User: The chemical problem here is a mixed surface: the exposed edge of a β-strand, greasy helix faces beside it, and charged residues scattered around both. A binder has to satisfy all three at once. The target is an SDR family NAD(P)-dependent oxidoreductase from Rhodococcus (possibly one domain of it), and the binder is an 85-residue minibinder.

Target sequence: MASIGARLGGDMLAHYGPSKAAVIEMSHSVARIGATRGLRSNTVMPGLILTDMWLRTIKELRRRDPALAGVSDADVFDSFVAQMVPMGRAQTPGDIAEMVAFLLSDKARNVTGQTIAVDGGAVMT

Starting binder: MFESDFLTIAVRIKKSEESEELVEEVLELFKSLKKAFPDEPVLLIIKVDGEGPIVVDGPSSPAMKRASEEMREIFEETSERLLNQ

Backbone model:
């Protein structure tokens, strides 16, 4: 189980790249353009969410590792979360939506140009 | 780092004479982003004061359509709760 997390972490890092940087830079540009015009812009990065993309990843892992035969998709995902997420639980879409709603509210009036990960501590900046 | 399905850009705009122009400027930038990176899973949410939020996605795979719809539903529910505080 420990090697699954290390291996997935490396493969996942290979997919993090210029397209995500471009999204974040667009948000920065929007925040700069709008700062004196009543506009705020922030980016939310989600963490591990059990999605169709993760299910495809788990299917490939199971194909490559006989020890995972007979282990449910949920148990494989939970094991990965336990190894990679300091808070020990996967986020839900609701966790993301709560942060987005906060950022769009007046309670965040002095927050702009930020990138905030909602990921249980999986990535720290 | 663990990849998730999408990044969300959250844009809040105060209602003003410039609001419509600002929305169009943001939408133009987002369209350019999606043209350059059509496969990047990203959502844009724009909230103008006094109006309901706008959830924007670009041309999408089935996965992006599901993500967009799911986020729209949850955000609308959450926003009602937060706005009523």
């Amino acid at each position: 189980m420990a090697s699954i997390g290390a291996r997935l972490g490396g493969d996942m890092l290979a997919h993090y790249g210029p397209s995500k940087a471009a999204v974040i830079e667009m948000s920065h540009s929007v925040a700069r353009i709008g700062a004196t015009r009543g506009l705020r812009s922030n980016t939310v990065m989600p963490g591990l969410i059990l999605t169709d993309m993760w299910l495809r990843t788990i299917k490939e892992l199971r194909r490559r590792d006989p020890a995972l035969a007979g282990v449910s998709d949920a148990d494989v995902f939970d094991s990965f979360v336990a190894q990679m997420v300091p808070m020990g639980r996967a986020q839900t879409p609701g966790d993301i939506a709560e942060m987005v709603a906060f950022l769009l509210s007046d309670k965040a009036r002095n927050v702009t140009g930020q990138t905030i990960a909602v990921d249980g501590g999986a990535v720290m900046t | 780092m663990f990849e998730s399905d999408f990044l969300t850009i959250a844009v809040r705009i105060k209602k003003s004479e410039e609001s419509e122009e600002l929305v169009e400027e943001v939408l133009e930038l987002f369209k350019s982003l999606k043209k350059a990176f059509p496969d990047e899973p990203v959502l844009l949410i724009i909230k103008v004061d006094g109006e309901g939020p706008i959830v924007v996605d670009g041309p999408s795979s089935p996965a992006m359509k599901r993500a967009s719809e799911e986020m729209r539903e949850i955000f609308e529910e959450t926003s009602e709760r937060l706005l009523n505080q």

How does the starting binder sit on this site?

Model: In the model, binder strand 1 pairs with the target strand through backbone hydrogen bonds: T8 with target V44, A10 with N42, R12 with R40 and K14 with G38. Binder L7 and I9 reach the greasy target residues V23 and M26, while I13 covers target L39. Helix 1 sets acids against target R37, and helix 2 lies along the target helix around P93 to L104. Everything here is computed: the structures are models, and whether a mutant binds better, worse or equally well is a calculated judgement, not a measurement.

User: Take the mutant I13M/L33P/F37L. Position 13 is in strand 1, 33 in helix 1, and 37 in the loop after it. What happens?

Model: It is a predicted loss, so the starting design stays the current lead. M13 still covers target L39, but two other greasy contacts go. L33 sat against target A22, V23 and M26, and F37 against S19 and A22; neither P33 nor L37 keeps a steady contact. Lost greasy contact probably explains the result, though the three replacements can't be separated.

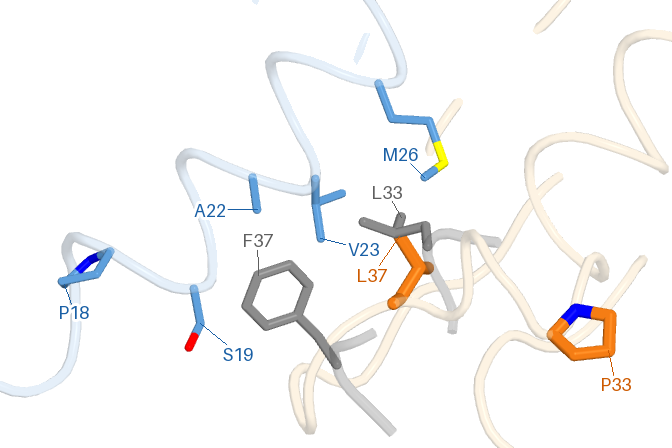
Close-up of F37L and L33P, with the old side chains gray, the new ones orange and target residues P18, S19, A22, V23 and M26 blue. Only one of the repeated predictions is pictured each time, with dashes for its possible hydrogen bonds; the text goes by what most predictions agree on, which may be fewer bonds.

User: And K14L/I74K/L82I, with one replacement at the end of strand 1 and two in helix 2?

Model: This one is predicted to be neutral, and the lead is unchanged. L14 keeps the backbone pairing with target G38, and I82 still touches A101 as L82 did. K74 holds on to target P93 but gives up A97. Most contacts survive, which fits the lack of change.

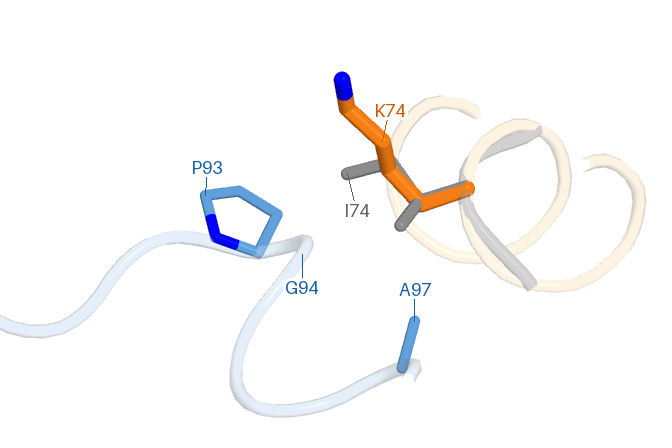
Close-up of I74K beside target residues P93, G94 and A97.

User: What if K14 alone becomes glutamate, K14E, reversing its charge?

Model: No change is predicted, and the replacement is not carried forward. E14 keeps both the backbone hydrogen bond and the contact with target G38. Since the backbone makes that bond, the side chain's charge probably matters little here. Elsewhere, binder V42 loses its touch on target V23.

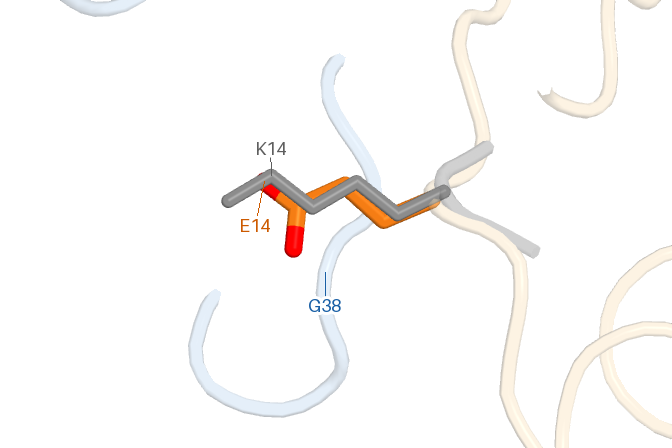
Close-up of K14E at target residue G38.

User: L7 is in strand 1, facing the greasy patch. Does L7I matter?

Model: The prediction is neutral, so L7 stays in the lead. I7 touches the same target residues as L7 did: K20, V23 and M45. The two side chains are equally greasy and alike in size, a likely reason for the tie.

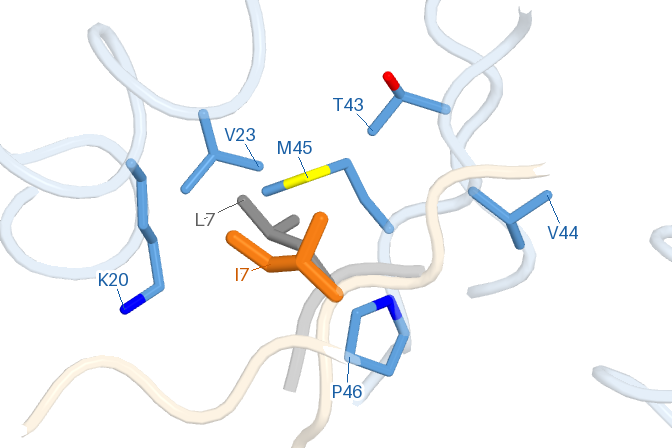
Close-up of L7I among target residues K20, V23, T43, V44, M45 and P46.

User: Next is E3P/D49E/A67E: the N-terminal loop, a loop further along, and helix 2.

Model: This mutant is predicted to be beneficial, and all three replacements go into the new current lead. E3 only grazed target H15, M53 and W54, whereas P3 rests firmly on W54. E67 just reaches M53, where A67 reached nothing. E49 comes near target D106, a like charge that offers no obvious help. Helix 2 also resettles: E73 now meets target P93, while M71 lets go of I96 and A97. A greasy proline against an aromatic tryptophan is a plausible contributor, but nothing here isolates it.

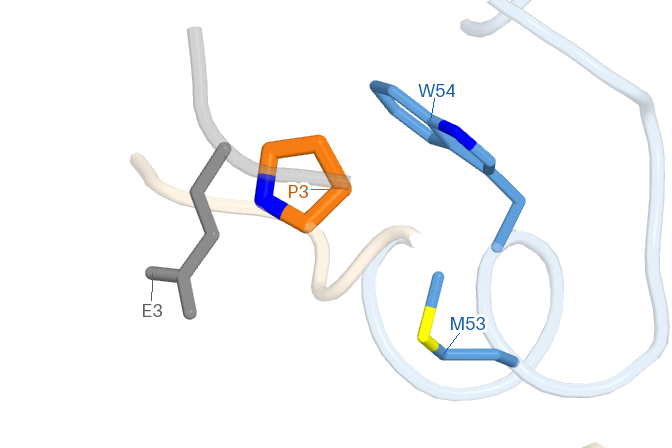
Close-up of E3P near target residues M53 and W54, with the old binder laid onto the new pose.

User: On that lead, what does A63G do, in the loop just before helix 2?

Model: It is predicted to be neutral, and A63 remains. A63 had no steady contact; G63 gains a hydrogen bond from its backbone to target R56, and binder F2 now touches M84. Why these additions bring no predicted gain isn't clear from the contacts.

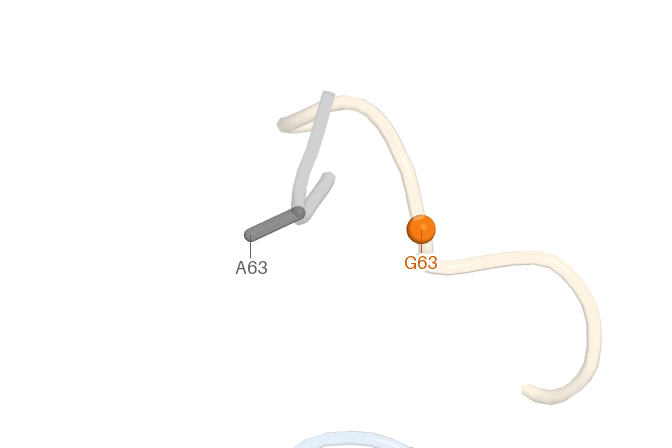
Close-up of A63G, with no target residue near enough to be drawn.

User: Does K14E behave differently now that the lead has changed?

Model: No, its predicted effect is again neutral, and K14 is kept. The pairing and contact with target G38 persist. The like charge near target D106 now comes from E14 instead of E49, so one mild clash may simply replace another.

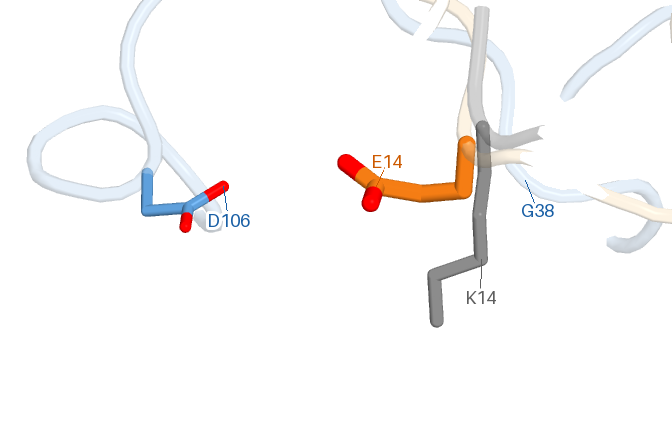
Close-up of K14E on the newer lead, with target residues G38 and D106.

User: R66 is near the start of helix 2. How about R66Y?

Model: The mutant shows no predicted change, and R66 stays. In this lead's model, R66 lies against target R56, another positive charge, so it is poorly matched there. Y66 has no steady contact at all. Giving up a contact between like charges probably costs little.

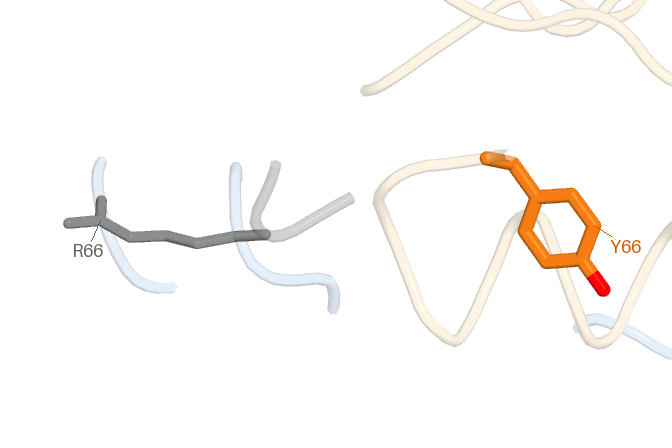
Close-up of R66Y, with the old binder laid onto the new pose and no target residue near enough to be drawn.

User: Then L22Q/E40F/T78V, spread over helix 1, a loop and helix 2?

Model: Together they are predicted to be neutral, and none is adopted. Q22 keeps target L39 and hydrogen-bonds to the backbone of R37. E40 gives up a hydrogen bond to target S19 and a salt bridge with K20; F40 instead lies against Y16, S19, K20 and V23. V78 still touches V100, exchanging A101 for A97. Polar and greasy contacts may be trading evenly, but the separate effects are unknown.

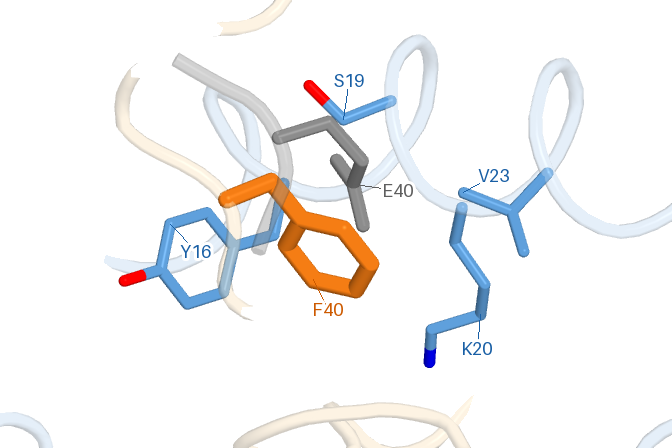
Close-up of E40F among target residues Y16, S19, K20 and V23.

User: I13 sits over target L39, with R40 next door. Could I13E pick up that arginine?

Model: It does, yet a large loss is predicted, and I13 stays. E13 forms a salt bridge with target R40 and pairs through its backbone with G38, but it no longer covers L39. The whole pose shifts, and binder L7 loses target K20, V23 and T43. A charge is probably a poor substitute for a greasy side chain here, even with a partner nearby.

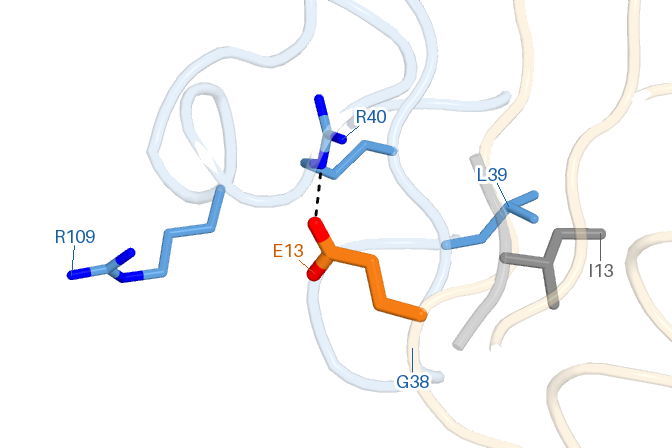
Close-up of I13E with target residues G38, L39, R40 and R109.

User: R12 is in the same strand, close to both R40 and D106 of the target. What about R12K?

Model: That swap is predicted to be neutral, leaving R12 in the lead. K12 keeps every contact R12 had: the backbone pairing with target R40, the side-chain hydrogen bond to the backbone of L104, and the salt bridge with D106. Either positive charge seems to serve, despite R40 being close.

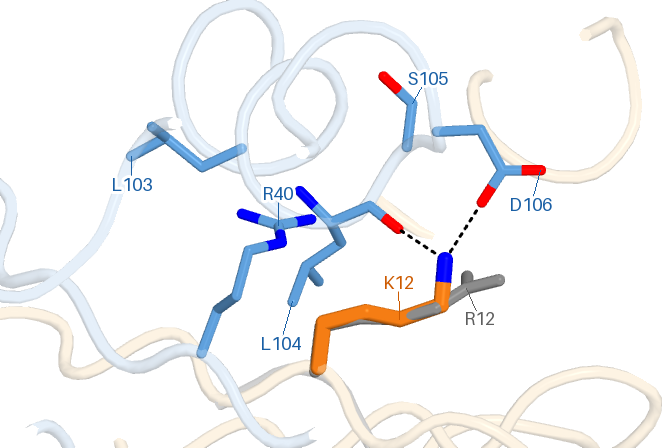
Close-up of R12K with target residues R40, L103, L104, S105 and D106.

User: I45V trims a side chain in strand 2. Is that noticeable?

Model: Not in the prediction, which is neutral; I45 is retained. I45 only brushed target V100 and L104, and V45 settles on L104. Both are greasy and differ little in size, which may be why nothing changes.

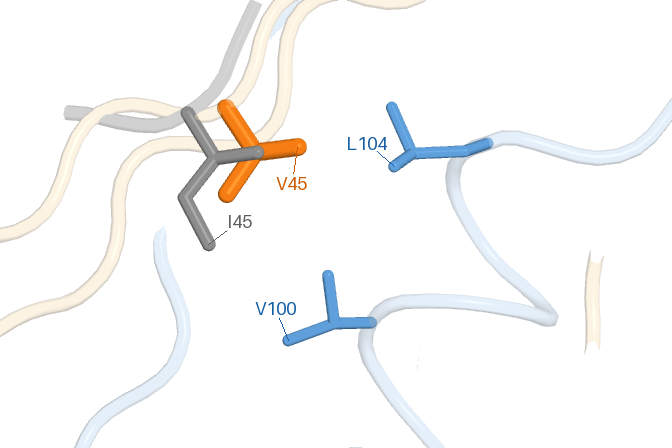
Close-up of I45V near target residues V100 and L104.

User: Back to position 13: does an aromatic work, as in I13Y?

Model: A loss is predicted, so isoleucine stays. Y13 still touches target L39, but the pose shifts: K14 loses its contact with G38, and E18 and E25 lose their salt bridges with R37. Tyrosine is larger and more polar than isoleucine, and probably fits less well here.

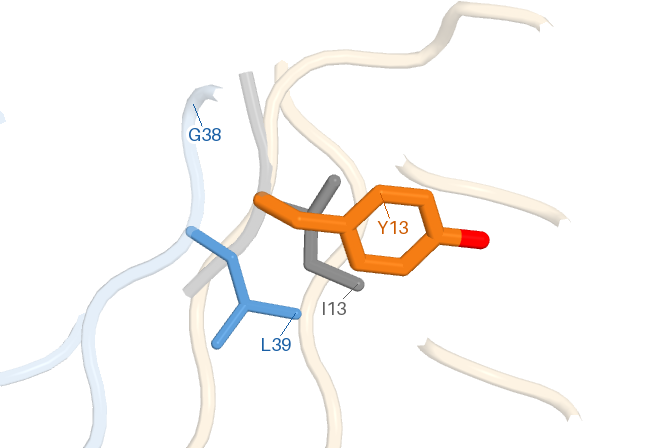
Close-up of I13Y with target residues G38 and L39.

User: And M1S, right at the N-terminus?

Model: Neutral, by prediction, and M1 remains. Neither M1 nor S1 has a steady target contact, so little effect is unsurprising. The neighbouring F2 does pick up target M84.

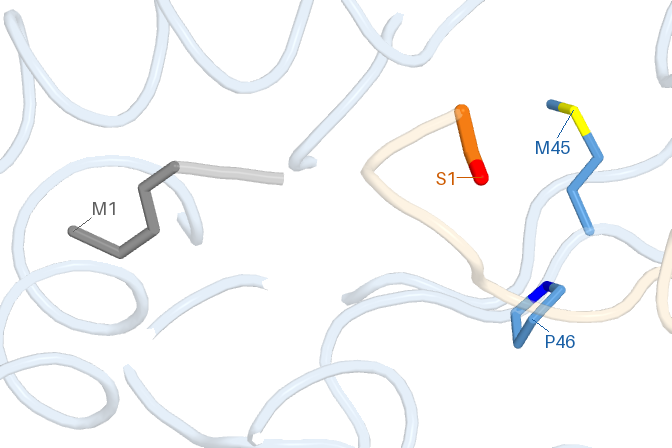
Close-up of M1S near target residues M45 and P46, with the old binder laid onto the new pose.

User: F2 is beside it in the same loop. What does F2L do?

Model: Here there is a predicted gain, and L2 enters the current lead. F2 had no steady contact in the previous lead, while L2 nestles against target I4, W54 and M84. The smaller, still greasy leucine probably suits this spot better than phenylalanine.

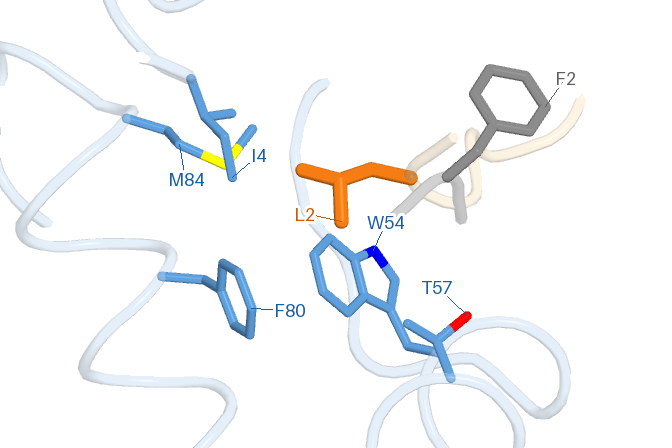
Close-up of F2L among target residues I4, W54, T57, F80 and M84.

User: On that lead, consider L7I/R66E/E67F, one replacement in strand 1 and two in helix 2.

Model: The mutant is predicted to be deleterious and is set aside. In this lead R66 forms a salt bridge with target D52, but E66 puts a like charge there. E67's side chain hydrogen-bonds to the backbone of D52 and M53; F67 loses that and lies on I49 and T51. I7 lets go of I24 and T43. The charge reversal beside D52 is a likely contributor, but the three replacements were not separated.

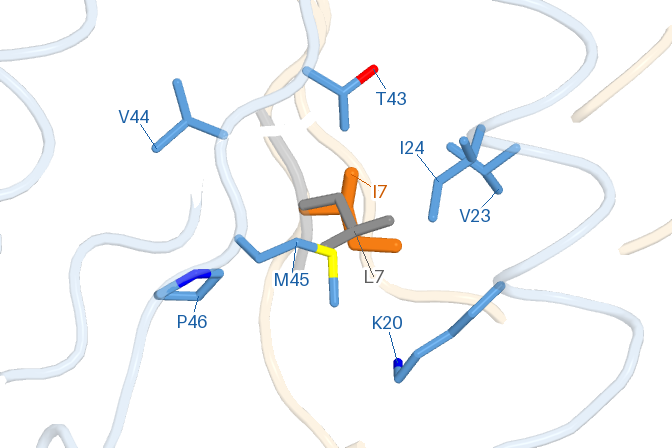
Close-up of L7I among target residues K20, V23, I24, T43, V44, M45 and P46.

User: So which design comes out best?

Model: The best predicted design is the starting binder carrying F2L/E3P/D49E/A67E, and its modelled interface is confident.

Final binder: MLPSDFLTIAVRIKKSEESEELVEEVLELFKSLKKAFPDEPVLLIIKVEGEGPIVVDGPSSPAMKRESEEMREIFEETSERLLNQ

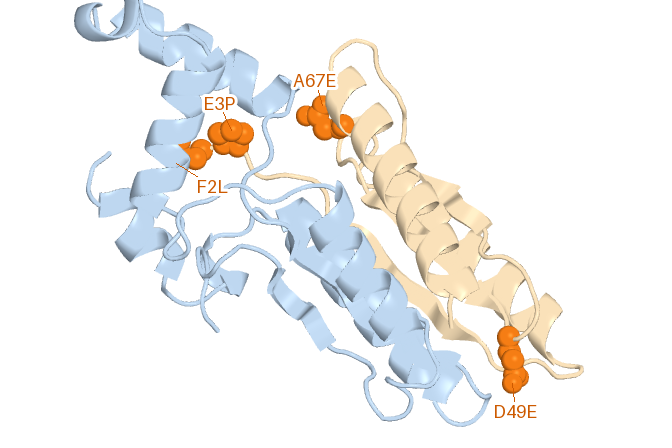
The whole final complex, target pale blue and binder pale orange, with the side chains that differ from the start as orange spheres.

User: What does this target want from a binder?

Model: The predictions favor a strand that pairs with target residues 38 to 44 and keeps greasy side chains over its neighbours. Position 13 is the most sensitive: keep isoleucine over target L39, and avoid glutamate or tyrosine. Position 7 accepts leucine or isoleucine when changed alone. Position 12 wants a positive charge, lysine or arginine, to meet target D106. Position 14 is tolerant, since its backbone does the pairing.

At the N-terminal loop, leucine at position 2 is favored against target I4, W54 and M84. Proline at 3 looks useful on W54, though it arrived with two other replacements. In helix 1 and the loop after it, L33 and F37 are best left greasy and large, a tentative lesson because they changed together and alongside position 13.

Around target D52, an acid at position 66 looks risky, also tentatively; tyrosine there was neutral in an earlier lead, where R66 did not meet D52. The acids at 18 and 25 suit target R37, although neither was varied. Overall, the predictions favor greasy side chains on the greasy patches and opposite charges at the rim, and they warn against expecting a new salt bridge to repay a lost greasy contact.